# Mutational analysis of a minibinder against a YkgJ family protein

The target was a YkgJ family cysteine cluster protein from a Pyrinomonadaceae bacterium.

Target sequence: MDQQRSEFGFPRTTCSCSACANNCRNLPGMLIPDDVARIARHLGYTDVMEFSRENLLASPGAIVLRDNQQVRIPTLVPQRGADGACKFLQNDLCTIHSVSPYGCAFFSEHESRTVGDKKSILGLIHITRDHQTNGRYSRIWSMLDSTNLKAIPPEAIRQRMRETSNSLSNSQPLPRASKPAAEPKHSGP

Starting binder sequence: SEFDEIYKEFIKFDQEFDKIYDEARKSGGDSEKSREKLRKAWQKFLRLFQQFLNYAGLGVLYNR

Co-folded model of the target and the binder:
């Protein structure tokens, strides 16, 4: 039975294999606005700002085109630990798997690139809406913004979207949905 | 208001895209009609995203 967080409108991945864990190691996924309070509450914080200062970074975010100009959509991402991996990755397991960020929860090395790119754009829609309305996510981002923060370049996401468009034109077989029925090793909550 | 309307249209089409993708996946992607329908759906998805960005009056977008 798929675990689904209704706020996203699609099931989250339940995969915990080593390939999916490597994504947490190398490219910690972005949060969307609903993730901030959810993860903070799971970790026992009563103050979302304190959670954010201790656990998140302000990323310059994804590059997109707006009227043929390159602009970035600012995002919040997990801090990295001393080994350079997502701080929530401990002993090859995500310590917040049950409430993991949008960028982690709904992507899998076993899904098609088209599905991944679509989900990335959907997440950016939610983030952009928060920035447009000067919501809490946007204000947290501004509070965390500093000259010393390193950003994960969004070039790979944009190039990936371009490659997805090309692959649909190249008549390649679509991958079948392959969803391991993996049970989480530990339940957060 | 135009921003809210584009947002709603995008969310609605997102669900339709999933149906089109599932149809193409069930056929294995072998049908030219299914593949073309999916390609057109992806192009529309990207166009709606562009429209969304065009109506967003974002003061926080960075030019880099």
């Amino acid at each position: 039975m798929d675990q689904q967080r209704s706020e996203f409108g699609f099931p989250r991945t339940t995969c915990s294999c080593s390939a999916c864990a490597n994504n947490c190691r190398n490219l910690p996924g972005m949060l969307i606005p609903d993730d901030v309070a959810r993860i903070a509450r799971h970790l026992g914080y009563t103050d979302v700002m304190e959670f954010s200062r201790e656990n998140l970074l302000a990323s310059p975010g994804a590059i997109v085109l707006r009227d043929n100009q390159q602009v970035r959509i600012p995002t919040l991402v997990p801090q990295r630990g001393a080994d350079g991996a997502c701080k929530f990755l401990q002993n090859d397991l995500c310590t917040i798997h049950s409430v993991s960020p949008y960028g982690c929860a709904f992507f899998s090395e076993h899904e098609s690139r088209t599905v991944g790119d679509k989900k990335s754009i959907l997440g950016l829609i939610h983030i952009t809406r928060d920035h447009q309305t000067n919501g809490r996510y946007s204000r947290i981002w501004s509070m965390l913004d500093s000259t010393n923060l390193k950003a994960i370049p969004p070039e790979a996401i944009r190039q990936r979207m371009r490659e997805t468009s090309n692959s649909l034109s190249n008549s390649q077989p679509l991958p079948r949905a392959s969803k391991p029925a993996a049970e989480p090793k530990h339940s957060g909550p | 208001s135009e921003f809210d309307e584009i947002y709603k249209e995008f969310i609605k089409f997102d669900q339709e895209f999933d149906k089109i993708y599932d149809e193409a996946r069930k056929s294995g992607g072998d049908s030219e009609k299914s593949r073309e329908k999916l390609r057109k759906a992806w192009q529309k998805f990207l166009r709606l995203f562009q429209q969304f960005l065009n109506y967003a009056g974002l003061g926080v977008l960075y030019n880099r």

All structures and binding outcomes described here were computed, not measured experimentally.

## 1. W42N

The binder mutation W42N was computed to be strongly unfavorable relative to the starting design, which remained the current lead. W42, in helix 2, had contacted target T114, D117, K118, T164 and L168 and hydrogen-bonded to S165. The variant could not be placed reliably, probably because asparagine is too small and polar to cover that surface.

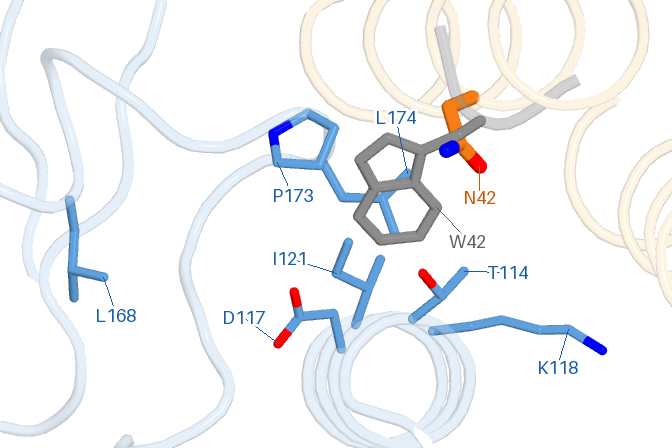
W42N near target T114, K118 and L168, with the old side chain in gray, the new one in orange and target residues in blue. Here and below, any dashes link polar atoms that lie close in one sampled model; only those that persist from model to model count as bonds in the text.

## 2. D14H, D18H, R25H and A56V

Together, D14H, D18H, R25H and A56V were computed to be highly unfavorable and were discarded. In the current lead, D14 and D18 of helix 1 formed salt bridges with target K118, R25 met target A177, and the A56 backbone hydrogen-bonded to target R66. Histidine would not preserve the salt bridges, but no dependable complex emerged and no mutation could be singled out.

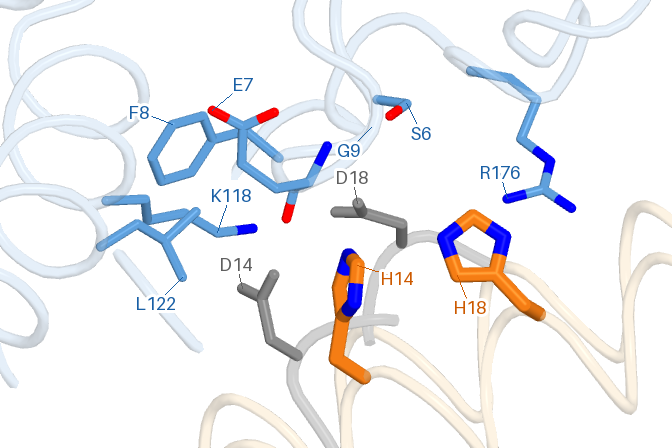
D14H and D18H with target F8, K118 and L122.

## 3. Q50I

Q50I was computed to be unfavorable and was not kept. The helix 2 glutamine had hydrogen-bonded to the backbone of target L65, whereas isoleucine only grazed L65 and R66. Hydrogen bonds from binder L53 and N54 to target R66 and D67 also disappeared. New contacts with target I73 and L122 apparently did not make up for the looser attachment along this strand.

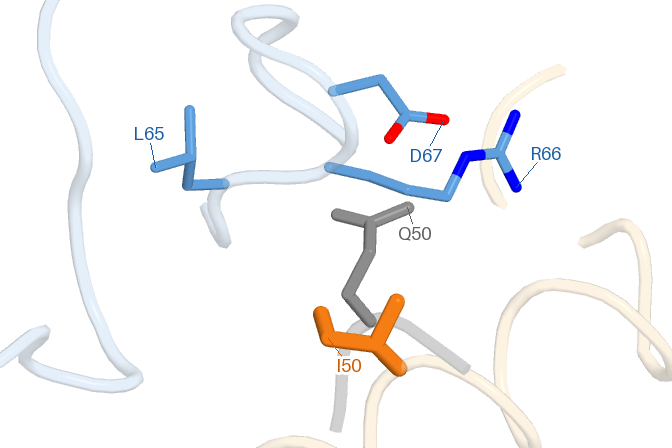
Q50I beside target L65, R66 and D67.

## 4. L46V, Q50N, A56G and L61P

The variant carrying L46V, Q50N, A56G and L61P was computed to be strongly unfavorable, so the current lead stood. Binder L46 had brushed target I121, Q50 and A56 had bonded to target L65 and R66, and loop residue L61 had rested on target V71. The new binding mode was uncertain. Glycine may have destabilized helix 2, or proline constrained the loop, but these effects were not separated.

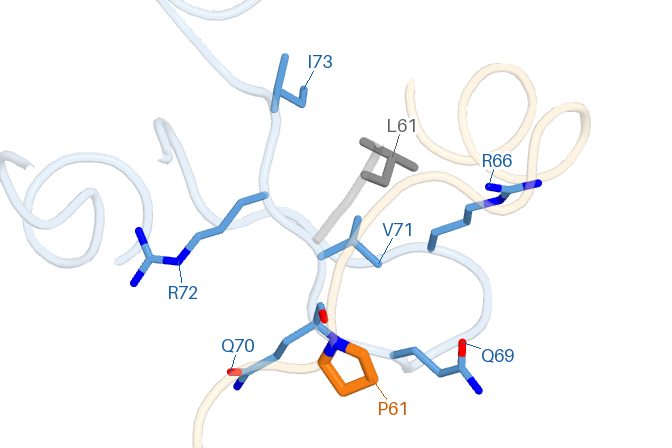
L61P near target R66, V71 and I73, with the variant laid onto the earlier design's pose.

## 5. A56I

On its own, A56I was computed to be very unfavorable and was dropped. A56, at the end of helix 2, had bonded to target R66 through its backbone, which isoleucine could in principle also do. A bulky, β-branched side chain may have crowded the helix end, although the model was too uncertain to show this.

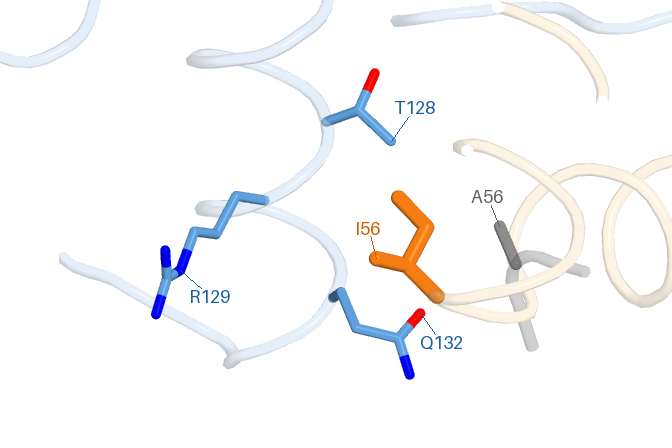
A56I with target T128, R129 and Q132.

## 6. Y7R, F17M, G57I and R64K

Combining Y7R, F17M, G57I and R64K was computed to be highly unfavorable, and none was retained. Binder Y7 had engaged target I125, H126 and R129, and F17 had covered target T114 and K118. In the binder's loop, the G57 backbone had bonded to target Q132, while R64 scarcely reached target R72. With no reliable structure, charge repulsion near R129 and lost glycine flexibility remained only candidate explanations.

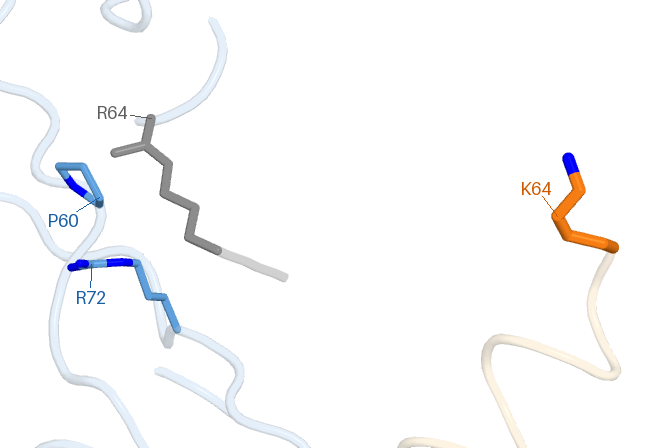
R64K near target P60 and R72, with the variant superimposed on the earlier pose.

## 7. F49M

F49M was computed to be strongly unfavorable and was rejected. From helix 2, F49 had spanned a hydrophobic patch formed by V64 on a target strand and I121 and I125 on a target helix. Methionine is also nonpolar, yet gave no well-defined complex, suggesting that the flat, rigid ring mattered.

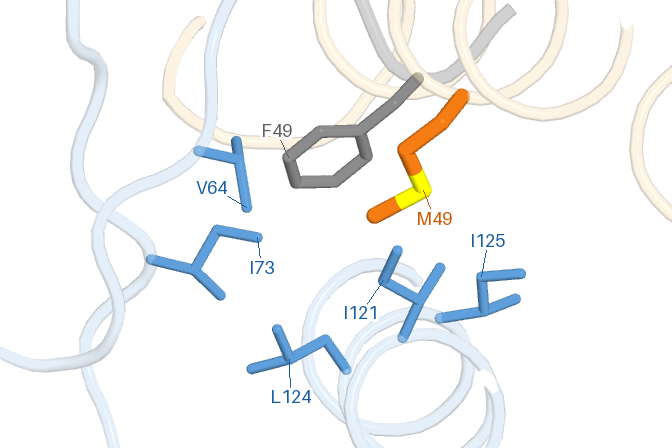
F49M among target V64, I73, I121 and I125.

## 8. F49R

F49R was computed to be very unfavorable as well, and phenylalanine stayed. The variant's position on the target was unresolved. Arginine would bring a charge to the nonpolar patch at target V64, I121 and I125, plausibly adding a desolvation cost to the loss of the ring.

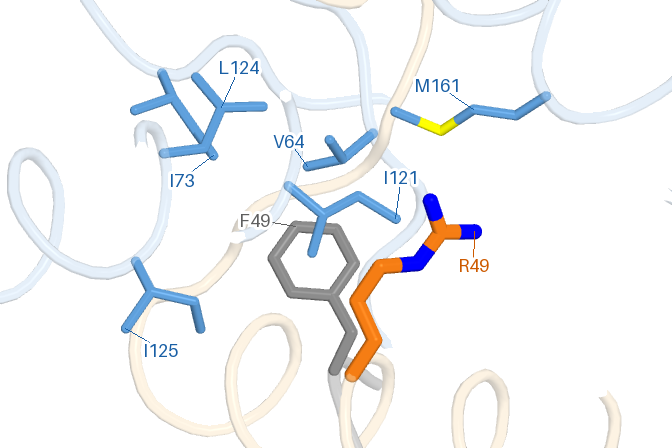
F49R near target V64, I121 and I125, with the variant overlaid on the earlier pose.

## 9. F10S

The binder mutation F10S was computed to be highly unfavorable, leaving the current lead in place. This helix 1 phenylalanine had lain against target I121, L122 and I125. No trustworthy complex was obtained, but a small, polar serine would probably leave that hydrophobic face poorly covered.

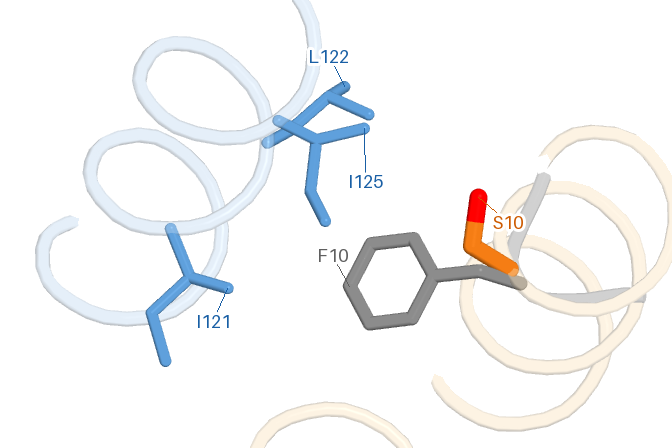
F10S facing target I121, L122 and I125, with the variant placed in the earlier pose.

## 10. D14E

D14E was computed to be strongly unfavorable and was set aside. Glutamate retained the charge with which D14 had paired with target K118, yet the variant had no reliable placement. Charge alone therefore seemed insufficient, and the longer side chain may have fitted poorly.

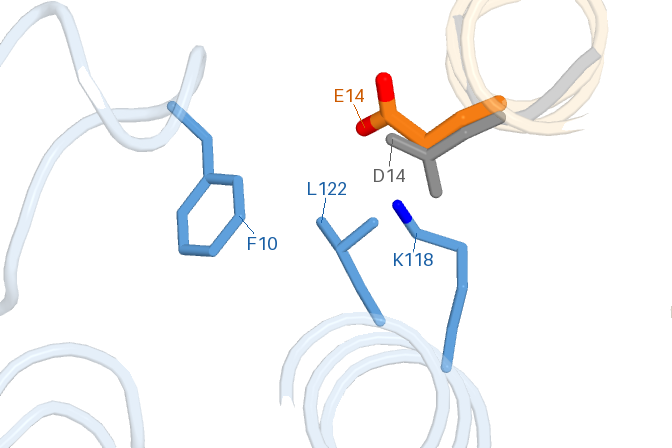
D14E near target F10, K118 and L122, with the variant laid onto the earlier pose.

## 11. D14F, Y21L, R35M and W42F

As a group, D14F, Y21L, R35M and W42F were computed to be very unfavorable and were not adopted. They removed an acidic partner of target K118, the tyrosine hydroxyl that bonded to target S112, and the arginine beside target S171. They also shrank the ring between target T114 and L168. The resulting model was too doubtful to show which loss mattered most.

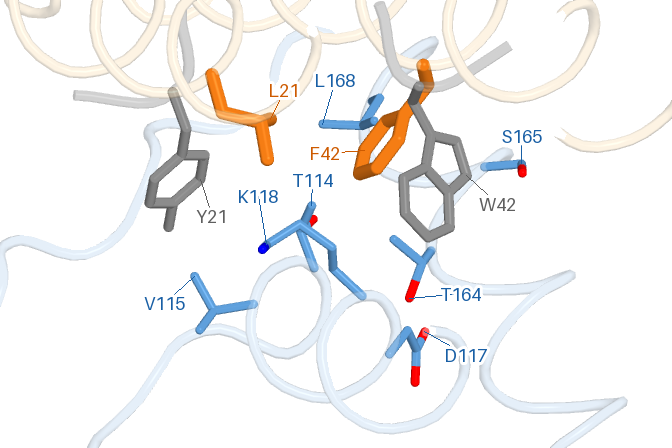
W42F and Y21L near target T114, V115 and L168, with the variant superimposed on the earlier pose.

## 12. F17L

F17L was computed to be highly unfavorable, so F17 was retained. Its ring had extended from helix 1 to target T114 and K118. Leucine yielded no credible binding mode, perhaps because it offers less surface to the aliphatic part of the lysine.

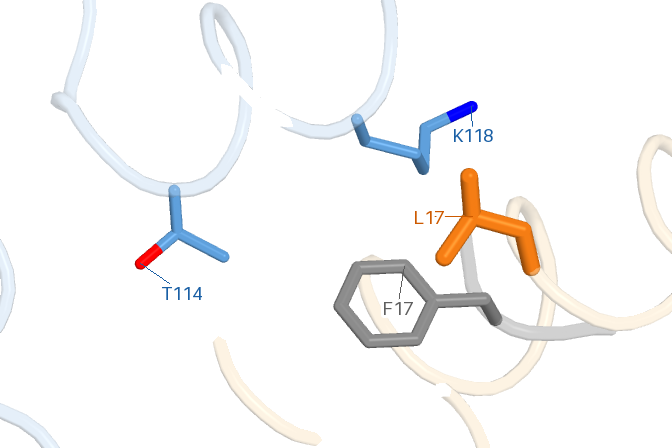
F17L beside target T114 and K118, with the variant overlaid on the earlier pose.

## 13. Y7F, D18E, F49L and L58Q

The set Y7F, D18E, F49L and L58Q was computed to be strongly unfavorable and was discarded. Y7F removed the hydroxyl available to target R129, D18E lengthened a partner of target K118, and L58Q made the loop more polar beside target H131 and Q132. The complex was poorly defined. Loss of the F49 ring would fit the earlier single mutations there, but was not isolated here.

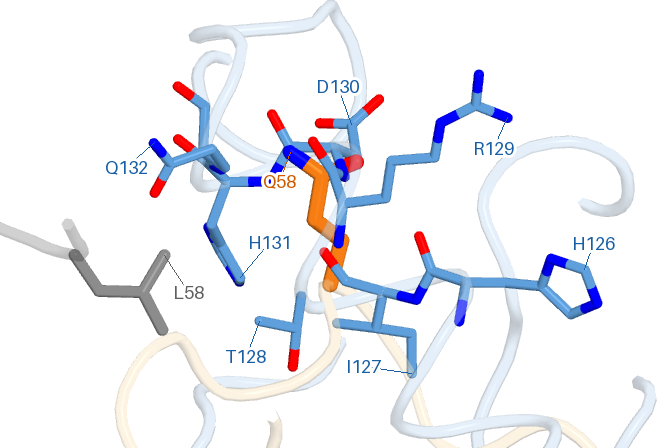
L58Q near target T128, H131 and Q132, with the variant placed in the earlier pose.

## 14. D18S, Q50Y, F52Y and L61F

Introduced together, D18S, Q50Y, F52Y and L61F were computed to be unfavorable and were not carried forward. D18S gave up a salt bridge to target K118, and Q50Y replaced the amide bonded to target L65. F52Y added a hydroxyl near target I125 and T128, and L61F added bulk near target V71. The new contacts could not be established, so the cause remained open.

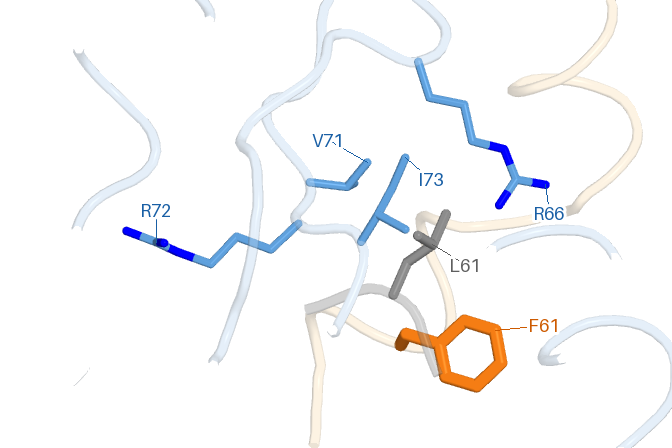
L61F near target R66, V71 and I73, with the variant laid onto the earlier pose.

## 15. F3Q

F3Q was computed to be unfavorable, and the current lead was unchanged. Near the start of helix 1, F3 had leaned on target R129 and Q132, which glutamine only skimmed. Target R129 gained a salt bridge with binder D4 but lost its hydrogen bond to binder Y7. That exchange and new packing elsewhere apparently did not compensate for the ring.

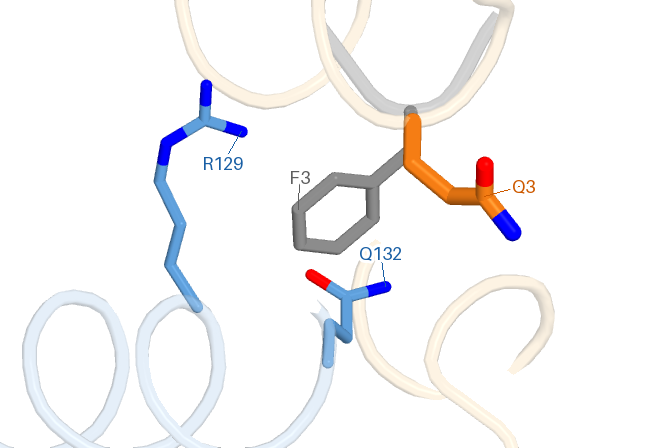
F3Q beside target R129 and Q132.

## 16. D14S

D14S was computed to be favorable, and this variant became the current lead. The salt bridge to target K118 gave way to a hydrogen bond and close packing with the same lysine. Along helix 1, F3 traded target Q132 for I125, Y7 left target R129 and hydrogen-bonded to H126, and I11 reached target F8. Given the D14E result, a smaller polar residue may have let the helix settle more comfortably.

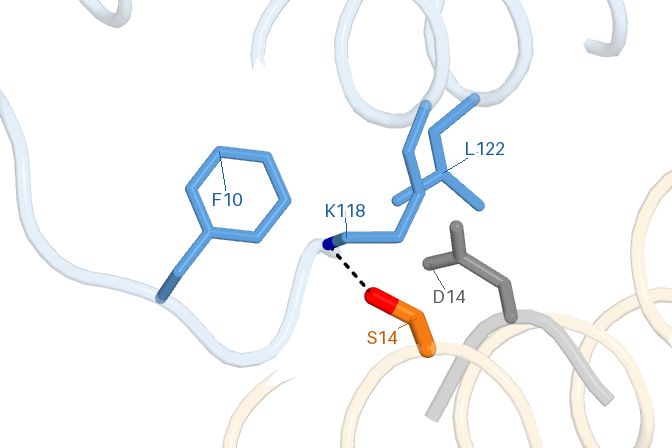
D14S with target F10, K118 and L122.

## 17. R64Q

Added to the D14S design, R64Q was computed to be unfavorable and was not kept. The binder's last residue merely exchanged a glancing contact with target R72 for one with Q70, which did not explain the result. Distant changes were mixed: binder Y21 and F45 lost target L174 and L122, respectively, while binder Y7 regained target R129.

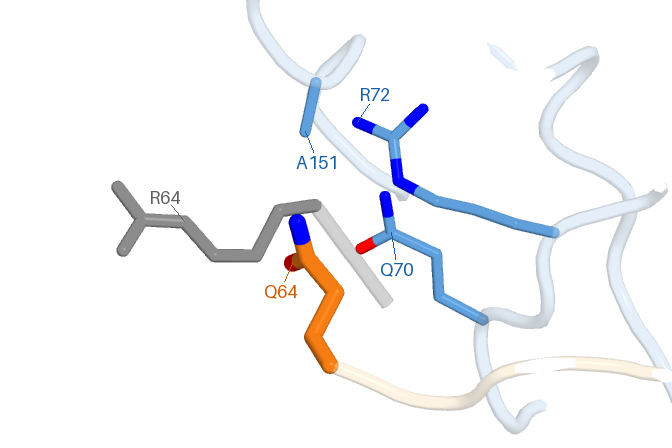
R64Q near target Q70 and R72, with the old binder laid onto the new pose.

## 18. F13Q, Q50M, Y55Q and L58F

The combination of F13Q, Q50M, Y55Q and L58F was computed to be favorable and joined D14S in the current lead. Loop residue L58 had only brushed target T128, whereas F58 nestled among target V71, I73, P74, T128 and H131. Q50 by then made just marginal contact with target R66, while M50 lay against V64 and R66. Position 13 had no persistent target contact before or after, and position 55 stayed at the fringe of target Q132. Added nonpolar packing at positions 50 and 58 was a plausible explanation, although neither mutation was tested alone.

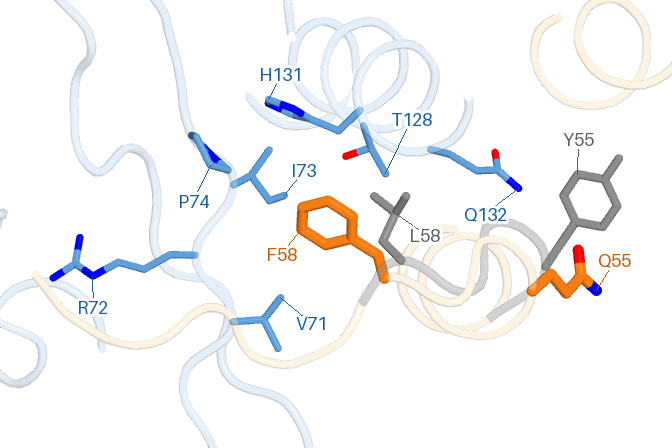
L58F and Y55Q with target V71, I73, P74, T128, H131 and Q132.

## Final design and interface preferences

The best design carried F13Q, D14S, Q50M, Y55Q and L58F. It was computed to be far more favorable than the starting design, and its interface was predicted with confidence.

Final binder sequence: SEFDEIYKEFIKQSQEFDKIYDEARKSGGDSEKSREKLRKAWQKFLRLFMQFLNQAGFGVLYNR

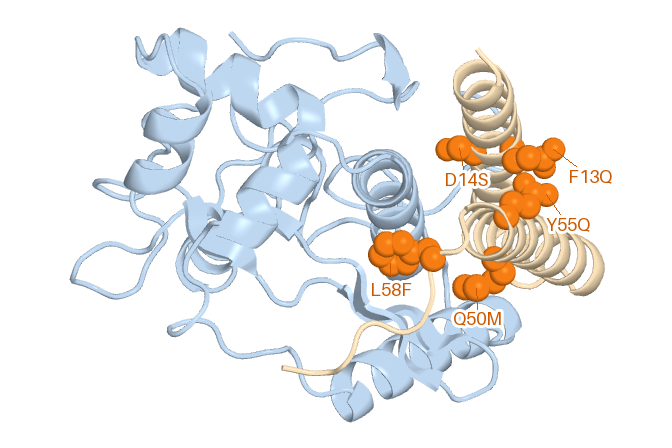
The whole final complex, with the target in pale blue, the binder in pale orange and side chains that differ from the start as orange spheres.

The predictions favored aromatic binder residues along the target helix from T114 to R129. F17 and W42 covered target T114 and K118, with W42 also reaching L168. Binder F10 and F49 met the hydrophobic surface around target I125, and F3 extended to R129. F45 and F52 lined the same helix but were never changed alone.

At target K118, the preferred arrangement was a small hydrogen-bonding serine at binder position 14 beside an acidic D18. The best model also placed methionine at position 50 against target V64 and R66, and phenylalanine at position 58 between target I73 and H131, although these were supported only as part of a group.

The predictions argued against non-aromatic replacements at binder positions 3, 10, 17, 42 and 49, including the hydrophobic F17L and F49M. They also disfavored a longer acid at position 14, isoleucine at 50 or 56, and glutamine in place of the terminal arginine.